The target is a DNA-binding protein from Polynucleobacter.

Target sequence: MSQEKQEHRLPSPISNPENTVFLEAAQNNQLVLKHCNACKEVHYYPRTICPHCGSDDTTWVNSDGVGEIYSYTVMRRGVEVPFAMAYVRLTEGISLLTHLTNCDFDSIRVGQKVKVIFQETQDGQKTHLFEPL

Starting minibinder sequence: GFPPEDALNALFVKMHQINFGSARELFEFVKEFLRKHGLRRVERELKRLYRRLRKAGKSFEDVHAGFFMLLIEFHEEYIRANQ

Structure prediction before any mutation:
């Protein structure tokens, strides 16, 4: 007897000139963050101009993709398949909004350790998700 | 229109999907979304939060996370109200 498992369809990221490298890295299962060489701070939403100090001297750095859940919500109503979204605070000191996967939604807790994984969206572009560490 | 919790579900997805260029762009998008869906109480609290965070010099990431936290509080409230 076969079991058919429904999956939540991940929204495809919207591309722009500032996140092209981030999206290309995701295709290679890599999380990259923008680093400003002038002020030495990392930021998540990739920018051509550092949002902290205004320098254009920025580079991409690899992230370990390890963090903890800062906040989350589970969406059960108005959707075909329940799914969870979370803000994850990375060990690099910044936070990002993501989907949680490979977890029991009733067991999700703030402070829970998570690590990045990558899955394809509908248009074939991979996106980051997080799963329990 | 939408039940309030369904509108907020859609908003969470859009906040993840869109790479906003600034805290101001994020604020204007979320505010307009809330207004369009008749979520007046949530919109008022969003405006108060934005003013507070901007006055405190908070980064884009802090504003984005703060909005997510505020919206979760209302999302949970609307879920309880509809049980």
């Amino acid at each position: 007897m076969s079991q058919e498992k429904q999956e939540h369809r991940l929204p495809s990221p919207i591309s722009n000139p500032e996140n092209t490298v981030f999206l290309e890295a995701a295709q290679n299962n890599q999380l990259v963050l923008k680093h400003c060489n002038a002020c030495k701070e990392v930021h998540y939403y990739p920018r051509t101009i550092c949002p902290h100090c205004g320098s254009d001297d920025t580079t991409w750095v690899n992230s370990d993709g390890v963090g903890e859940i800062y906040s989350y919500t589970v969406m059960r109503r108005g959707v075909e398949v329940p799914f969870a979204m979370a803000y994850v605070r990375l060990t690099e000191g910044i936070s990002l909004l993501t989907h949680l996967t490979n977890c029991d939604f009733d067991s999700i807790r703030v402070g829970q350790k998570v690590k990045v994984i990558f899955q394809e969206t509908q248009d074939g572009q991979k996106t980051h998700l997080f799963e329990p560490l | 229109g939408f039940p309030p919790e369904d509108a907020l579900n859609a908003l969470f997805v859009k906040m993840h999907q869109i790479n906003f260029g600034s805290a101001r762009e994020l604020f204007e998008f979320v505010k307009e979304f809330l207004r369009k869906h008749g979520l007046r109480r949530v919109e008022r609290e969003l405006k108060r939060l934005y003013r507070r965070l901007r006055k405190a010099g908070k980064s884009f990431e802090d504003v984005h996370a703060g909005f997510f936290m505020l919206l979760i509080e209302f999302h949970e409230e609307y879920i309880r109200a509809n049980q």

Every structure here is a computed model, and every statement about binding is a prediction drawn from those models, not a measurement.

## Asn9Asp and Phe20Val

What happens when the starting design takes on Asn9Asp and Phe20Val? The binder's Asn9, in helix 1, rests against target Met75 and hydrogen-bonds to the backbone of target Arg77, while its loop residue Phe20 bonds through its own backbone to target Arg47.

Predicted binding is much weaker, and the starting design remains the running best. The variant cannot be placed reliably on the target, so no contacts explain the drop, and either substitution could be responsible.

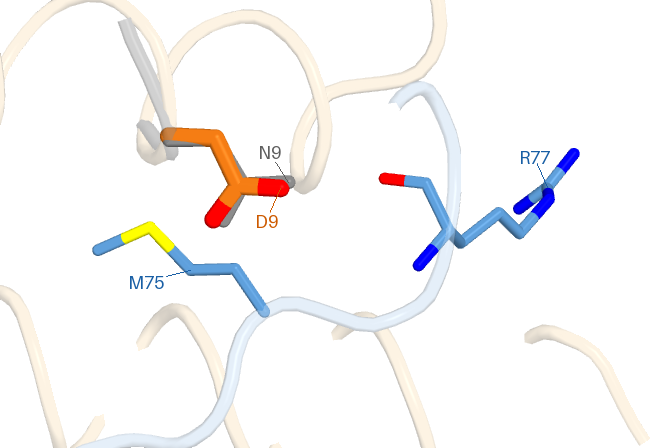
Asn9Asp, overlaid on the earlier pose, with the old side chain in gray, the new one in orange, and target Met75 and Arg77 in blue. Only one of the repeated predictions is pictured each time, with dashes for its possible hydrogen bonds; a bond that most other predictions lack is treated as absent in the text.

## Ala65Asp

How does the binder fare with Ala65Asp, which puts an acid in helix 4 where alanine lies against target Tyr87?

It is predicted to bind worse, and the substitution is dropped. The modeled pose is too uncertain to read, but a short, charged side chain may be costly to shield from water beside an aromatic ring.

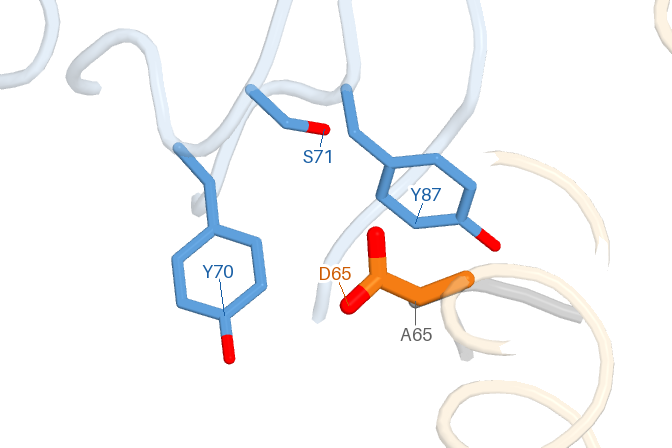
Ala65Asp with target Tyr70, Ser71 and Tyr87.

## Glu61Asp and Phe68Leu

What comes of trimming two helix 4 side chains with Glu61Asp and Phe68Leu? Glu61 hydrogen-bonds to the backbone of target Tyr44, and Phe68 sits among target Thr73, Met85, Tyr87 and Leu97.

The variant comes out far behind in the prediction and is set aside. No dependable pose emerges. Leucine may cover the target's strands less well than a flat ring does, though its effect cannot be separated from that of the shorter acid.

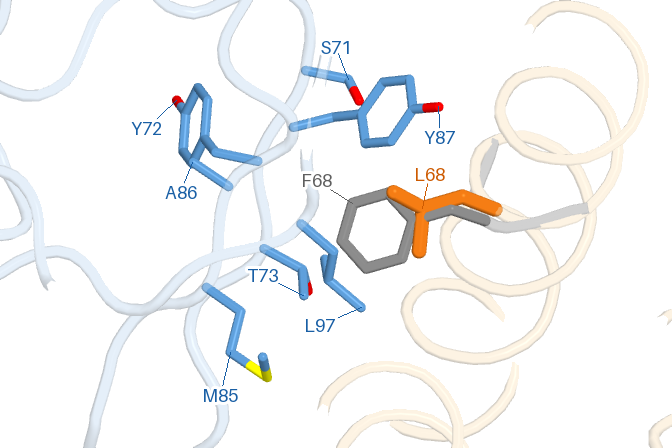
Phe68Leu with target residues including Thr73, Met85, Tyr87 and Leu97.

## His16Arg

What does His16Arg do in helix 1, where the histidine touches target Met85, Leu97 and His99?

Predicted binding is much stronger, making this the running best. Arginine stays against target Met85 and Leu97, extends to Thr98 and His128, and hydrogen-bonds to His99, Thr127 and His128, including the His128 backbone. Binder Asn9 also picks up target Val79. The likely advantage is reach: a larger side chain occupies a part of the site that histidine leaves open.

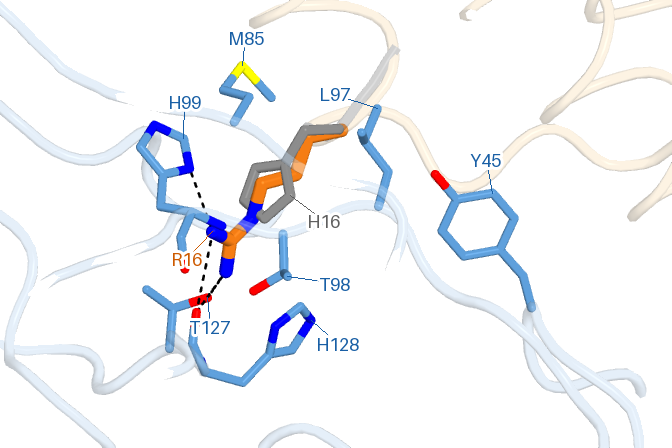
His16Arg with target Met85, Leu97, Thr98, His99, Thr127 and His128.

## Pro4Glu and Ala65Arg

How do Pro4Glu and Ala65Arg affect the running best? Pro4, early in helix 1, has no lasting contact with the target, while Ala65 touches target Tyr87.

The pair is predicted to be beneficial, and both substitutions are carried forward. Glu4 finds no steady partner either, but Arg65 lies against target Tyr70 as well as Tyr87. A hydrogen bond from the binder's Met15 backbone to target Tyr45 is lost. Arginine often pairs well with aromatic rings, which makes it a plausible contributor, although it is not tested alone.

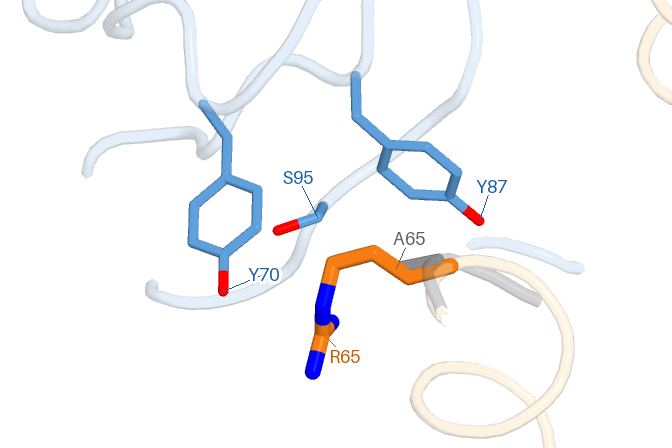
Ala65Arg with target Tyr70, Tyr87 and Ser95.

## Glu61Gln and Ile72Tyr

What follows from Glu61Gln and Ile72Tyr, both in helix 4? In the running best, Glu61 hydrogen-bonds to the side chain and backbone of target Ser95, and Ile72 leans on target Thr73.

The combination is predicted to be highly damaging and is discarded. Gln61 touches target Ile94 and Ser95 but keeps only the backbone bond, while Tyr72 stays on Thr73. Contacts also reshuffle elsewhere: some form, but binder Phe12 loses target Thr73 and Met85. The missing serine bond or crowding by the tyrosine could each be to blame.

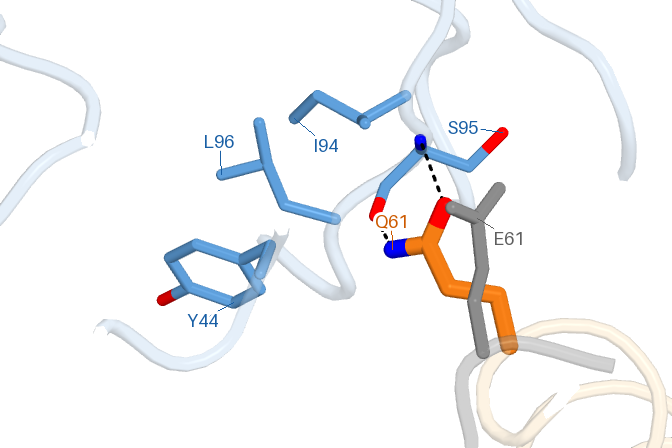
Glu61Gln with target Tyr44, Ile94, Ser95 and Leu96.

## Asn19Pro and His75Lys

Where do Asn19Pro and His75Lys take the design? The binder's Asn19, in the loop after helix 1, touches target Tyr45 and hydrogen-bonds to Arg47. Its His75, in helix 4, meets target Met75.

This variant comes out ahead in the prediction and becomes the running best. Pro19 settles against target Ile14 and Asn16, and Lys75 hydrogen-bonds to target Thr73 and the Val74 backbone. Binder Arg65 gains a bond to target Ser95, while the binder's C-terminal end loses its bonds to target Arg77. Proline may steady the loop and lysine may anchor the helix to a strand, but the credit cannot be divided.

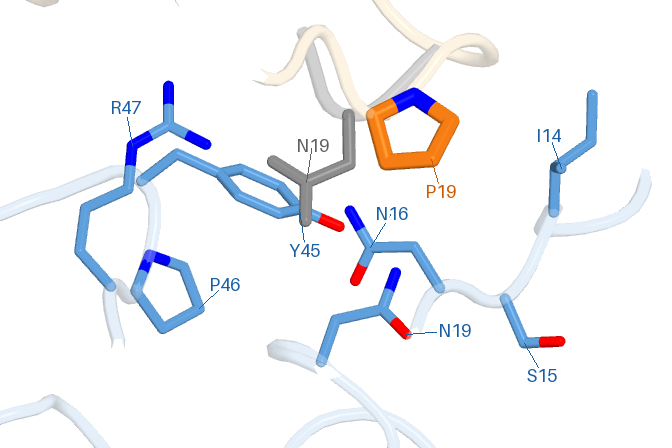
Asn19Pro with target residues including Ile14, Asn16, Tyr45 and Arg47.

## Arg16Thr and Pro19His

What is the effect of Arg16Thr with Pro19His? Arg16 spans the target site from Met85 and Leu97 to Thr127 and His128, and Pro19 rests on target Ile14 and Asn16.

Predicted binding is weaker, so neither is kept. Thr16 holds on to target Met85 and Leu97 and bonds to the Leu97 backbone, but falls short of His99, Thr127 and His128. His19 hydrogen-bonds to target Asn16, Arg47 and the Pro46 backbone. Lost reach is a likely cause, though removing the proline may matter too.

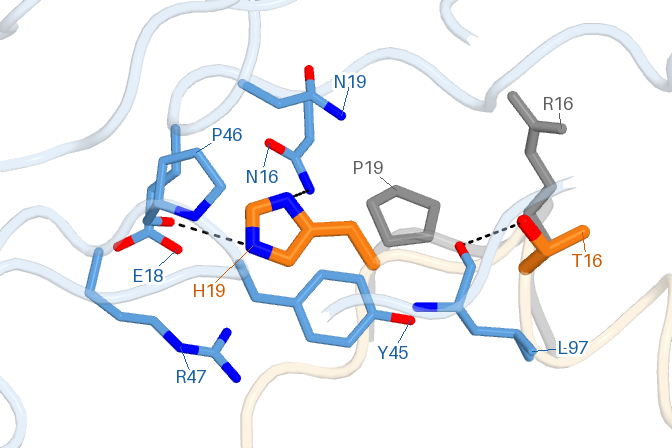
Arg16Thr and Pro19His with target residues including Asn16, Pro46, Arg47 and Leu97.

## Arg16Tyr and His64Glu

How does the interface respond to Arg16Tyr and His64Glu? Arg16 hydrogen-bonds to target His99, Thr127 and His128, while His64, in helix 4, bonds to target Tyr87 and presses against both Tyr87 and Leu97.

The pair is predicted to be deleterious, and the running best stands. Tyr16 fills much of the arginine's site, adding target Pro13 and bonding to Thr127, but loses His128. Glu64 keeps the Tyr87 bond and lets go of Leu97, and binder Arg65 loses its bond to target Ser95. An acid may be a poor match for this largely hydrophobic patch, although the tyrosine could share the blame.

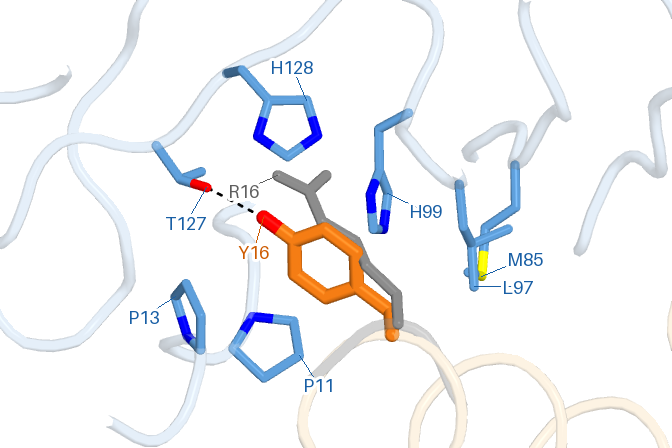
Arg16Tyr with target residues including Pro13, Met85, Leu97, His99 and Thr127.

## Asp6Leu and Arg65Phe

What if two charged residues turn hydrophobic through Asp6Leu and Arg65Phe? Asp6, in helix 1, only grazes target Arg77 and Gly78. Arg65 lies against target Tyr70 and Tyr87 and bonds to Ser95.

The variant is predicted to bind worse and is not retained. Leu6 has no stable partner. Phe65 keeps target Tyr87 but trades Tyr70 and Ser95 for Ser71, Tyr72, Thr73 and Met85. The whole binder shifts, gaining some contacts while its Phe2, Asn9 and Phe12 lose others. The ring may be drawing the binder into a less favorable position, but its role is not isolated.

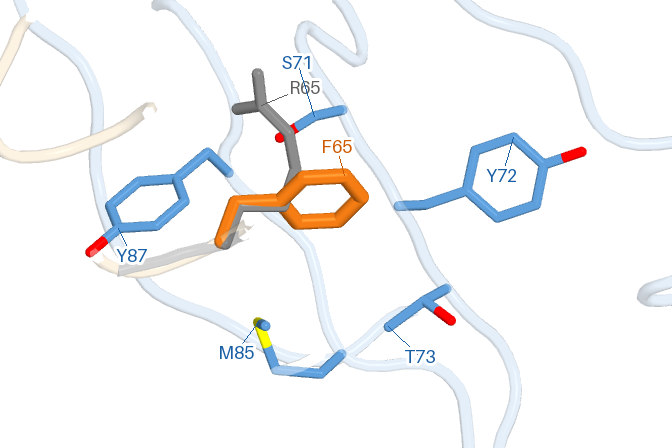
Arg65Phe, with the earlier binder overlaid on the new pose, beside target Ser71, Tyr72, Thr73, Met85 and Tyr87.

## Arg16Phe

What does Arg16Phe do on its own, given that it removes the group that hydrogen-bonds to target His99, Thr127 and His128?

The substitution is predicted to be neutral, and arginine stays in the running best. The ring touches all of arginine's partners and adds target Pro11 and Pro13. This suggests that broad packing across the site can stand in for the hydrogen bonds.

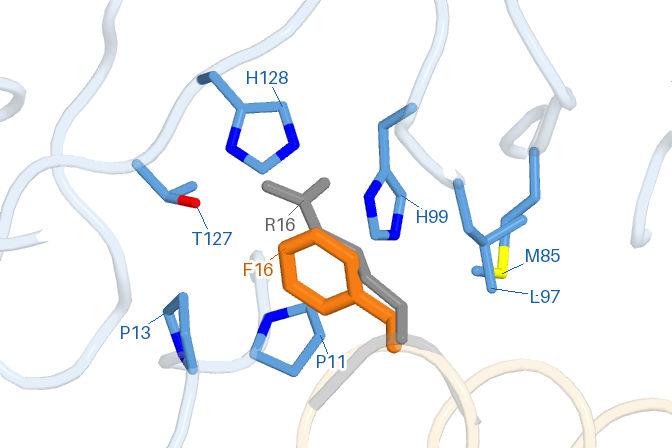
Arg16Phe with target Pro11, Pro13, Met85, Leu97, His99, Thr127 and His128.

## Arg16Lys

How does Arg16Lys compare, with a different positive side chain replacing the one that crosses target Met85 and Leu97 to reach Thr127 and His128?

Predicted binding is about the same, leaving the running best unchanged. Lysine covers the same target residues and hydrogen-bonds to His99, Thr127 and the His128 backbone. Its long hydrocarbon stem and polar tip appear to do much the same job.

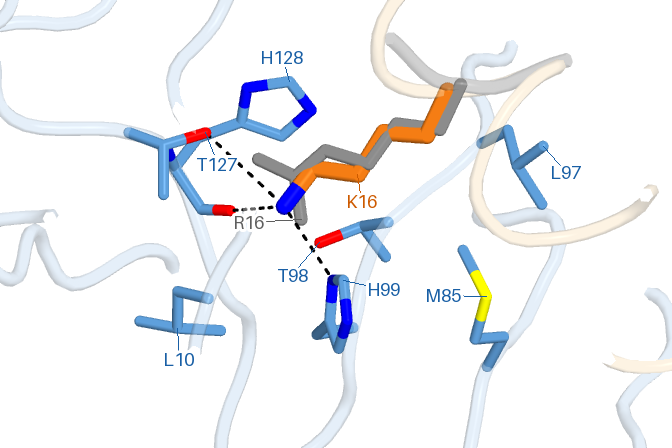
Arg16Lys with target residues including Met85, Leu97, His99, Thr127 and His128.

## Glu61Arg and Met69Phe

What happens in helix 4 with Glu61Arg and Met69Phe? Glu61 touches target Ile94 and hydrogen-bonds to Ser95, and Met69 rests on target Tyr70.

The pair is predicted to be tolerated, with no clear gain, and is not adopted. Arg61 touches Ser95 without bonding to it, and Phe69 makes no consistent contact. Neither the negative charge nor those serine bonds seem essential, which casts more suspicion on Ile72Tyr in the earlier variant that also carries Glu61Gln.

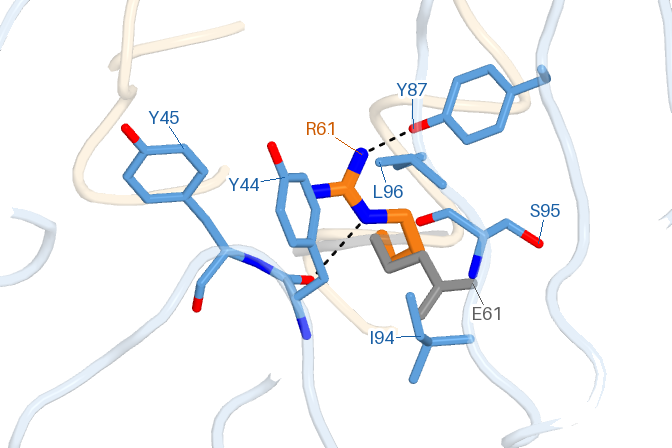
Glu61Arg with target residues including Tyr44, Ile94 and Ser95.

## Phe2Asp

What does Phe2Asp change near the binder's N-terminus, where the ring lies against target Arg77?

The variant comes out level in the prediction, so Phe2 remains. Asp2 forms a salt bridge with the same arginine, apparently exchanging one kind of interaction for another of similar worth.

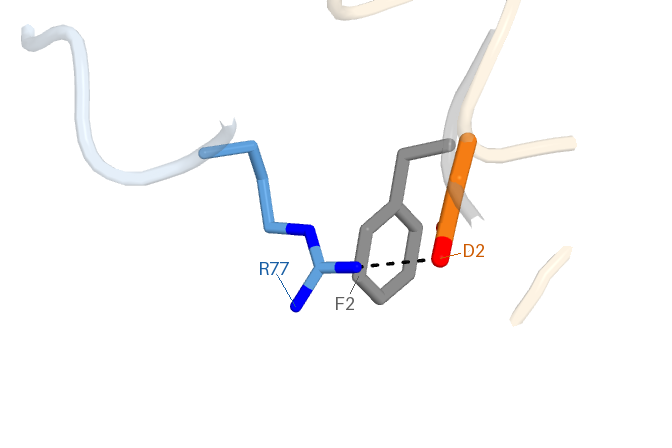
Phe2Asp with target Arg77.

## Arg16Trp and Ser22Thr

How does the design take Arg16Trp with Ser22Thr? Arg16 packs over target Met85 and Leu97 and bonds to His99, Thr127 and His128, whereas the loop residue Ser22 just brushes target Arg47.

Predicted binding is essentially unchanged, and neither substitution is carried forward. Trp16 spreads over target Leu10, Pro11, Pro13, Met85, Leu97, His99 and Thr127, while Thr22 stays at the margin. As with phenylalanine, a wide ring seems to make up for the missing hydrogen bonds.

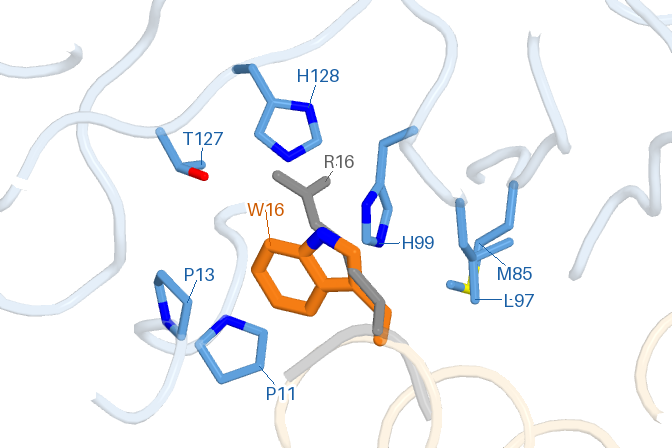
Arg16Trp with target residues including Pro11, Pro13, Met85, Leu97, His99 and Thr127.

## Arg16His and Pro19Asn

What results when Arg16His and Pro19Asn restore two starting residues? Arg16 extends as far as target Thr127 and His128, and Pro19 sits against target Ile14 and Asn16.

The variant comes out behind in the prediction and is dropped. His16 touches target Met85, Leu97, Thr98 and His99 but no longer gets to Thr127 or His128. Binder Asn19 hydrogen-bonds to target Asn16 and loses Ile14. The result fits the idea that reach matters at position 16, though the loop substitution may contribute.

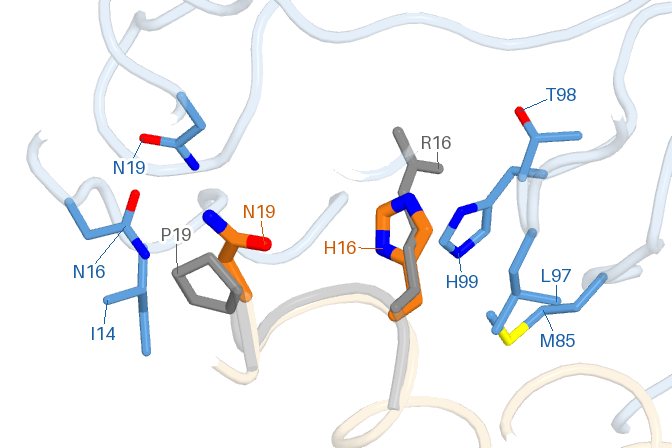
Arg16His and Pro19Asn with target residues including Ile14, Asn16, Met85, Leu97 and His99.

## What this target wants

The best design overall carries Pro4Glu, His16Arg, Asn19Pro, Ala65Arg and His75Lys, and is predicted to bind far better than the starting design.

Its sequence: GFPEEDALNALFVKMRQIPFGSARELFEFVKEFLRKHGLRRVERELKRLYRRLRKAGKSFEDVHRGFFMLLIEFKEEYIRANQ

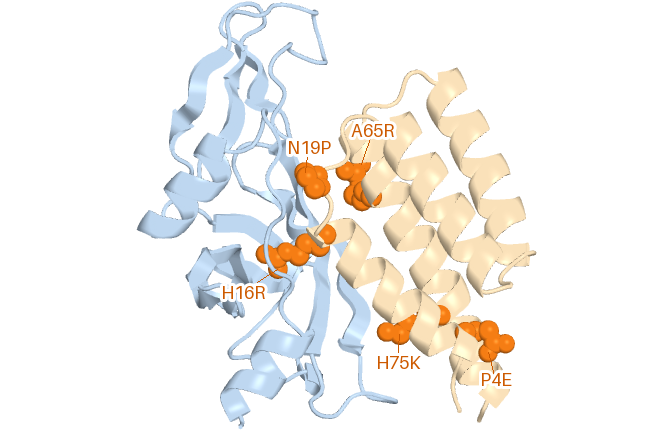
The final complex, with the target in pale blue, the binder in pale orange and the side chains that differ from the start as orange spheres.

The predictions most clearly favor a long or broad side chain at binder position 16, covering target Met85 and Leu97 and reaching Thr127. Arginine, lysine and phenylalanine do about equally well, as does tryptophan alongside Ser22Thr. Nearby, the binder's Phe12, Val13 and Gln17 complete the core of helix 1's modeled footprint.

In helix 4, the favored design keeps His64 and Phe68 against target Tyr87 and Leu97, and Ile72 against target Thr73. The predictions also favor Arg65 beside the target's tyrosines, Lys75 bonding to its strand, and Pro19 in the binder's loop, although each arrives as part of a pair. Binder positions 2, 22 and 69 look more forgiving, and position 61 need not be acidic.

The predictions argue against short side chains at position 16 and aspartate at 65. Paired substitutions also suggest caution with an acid at 64, phenylalanine at 65, a smaller residue at 68, a bulky ring at 72, and Asn9Asp combined with Phe20Val.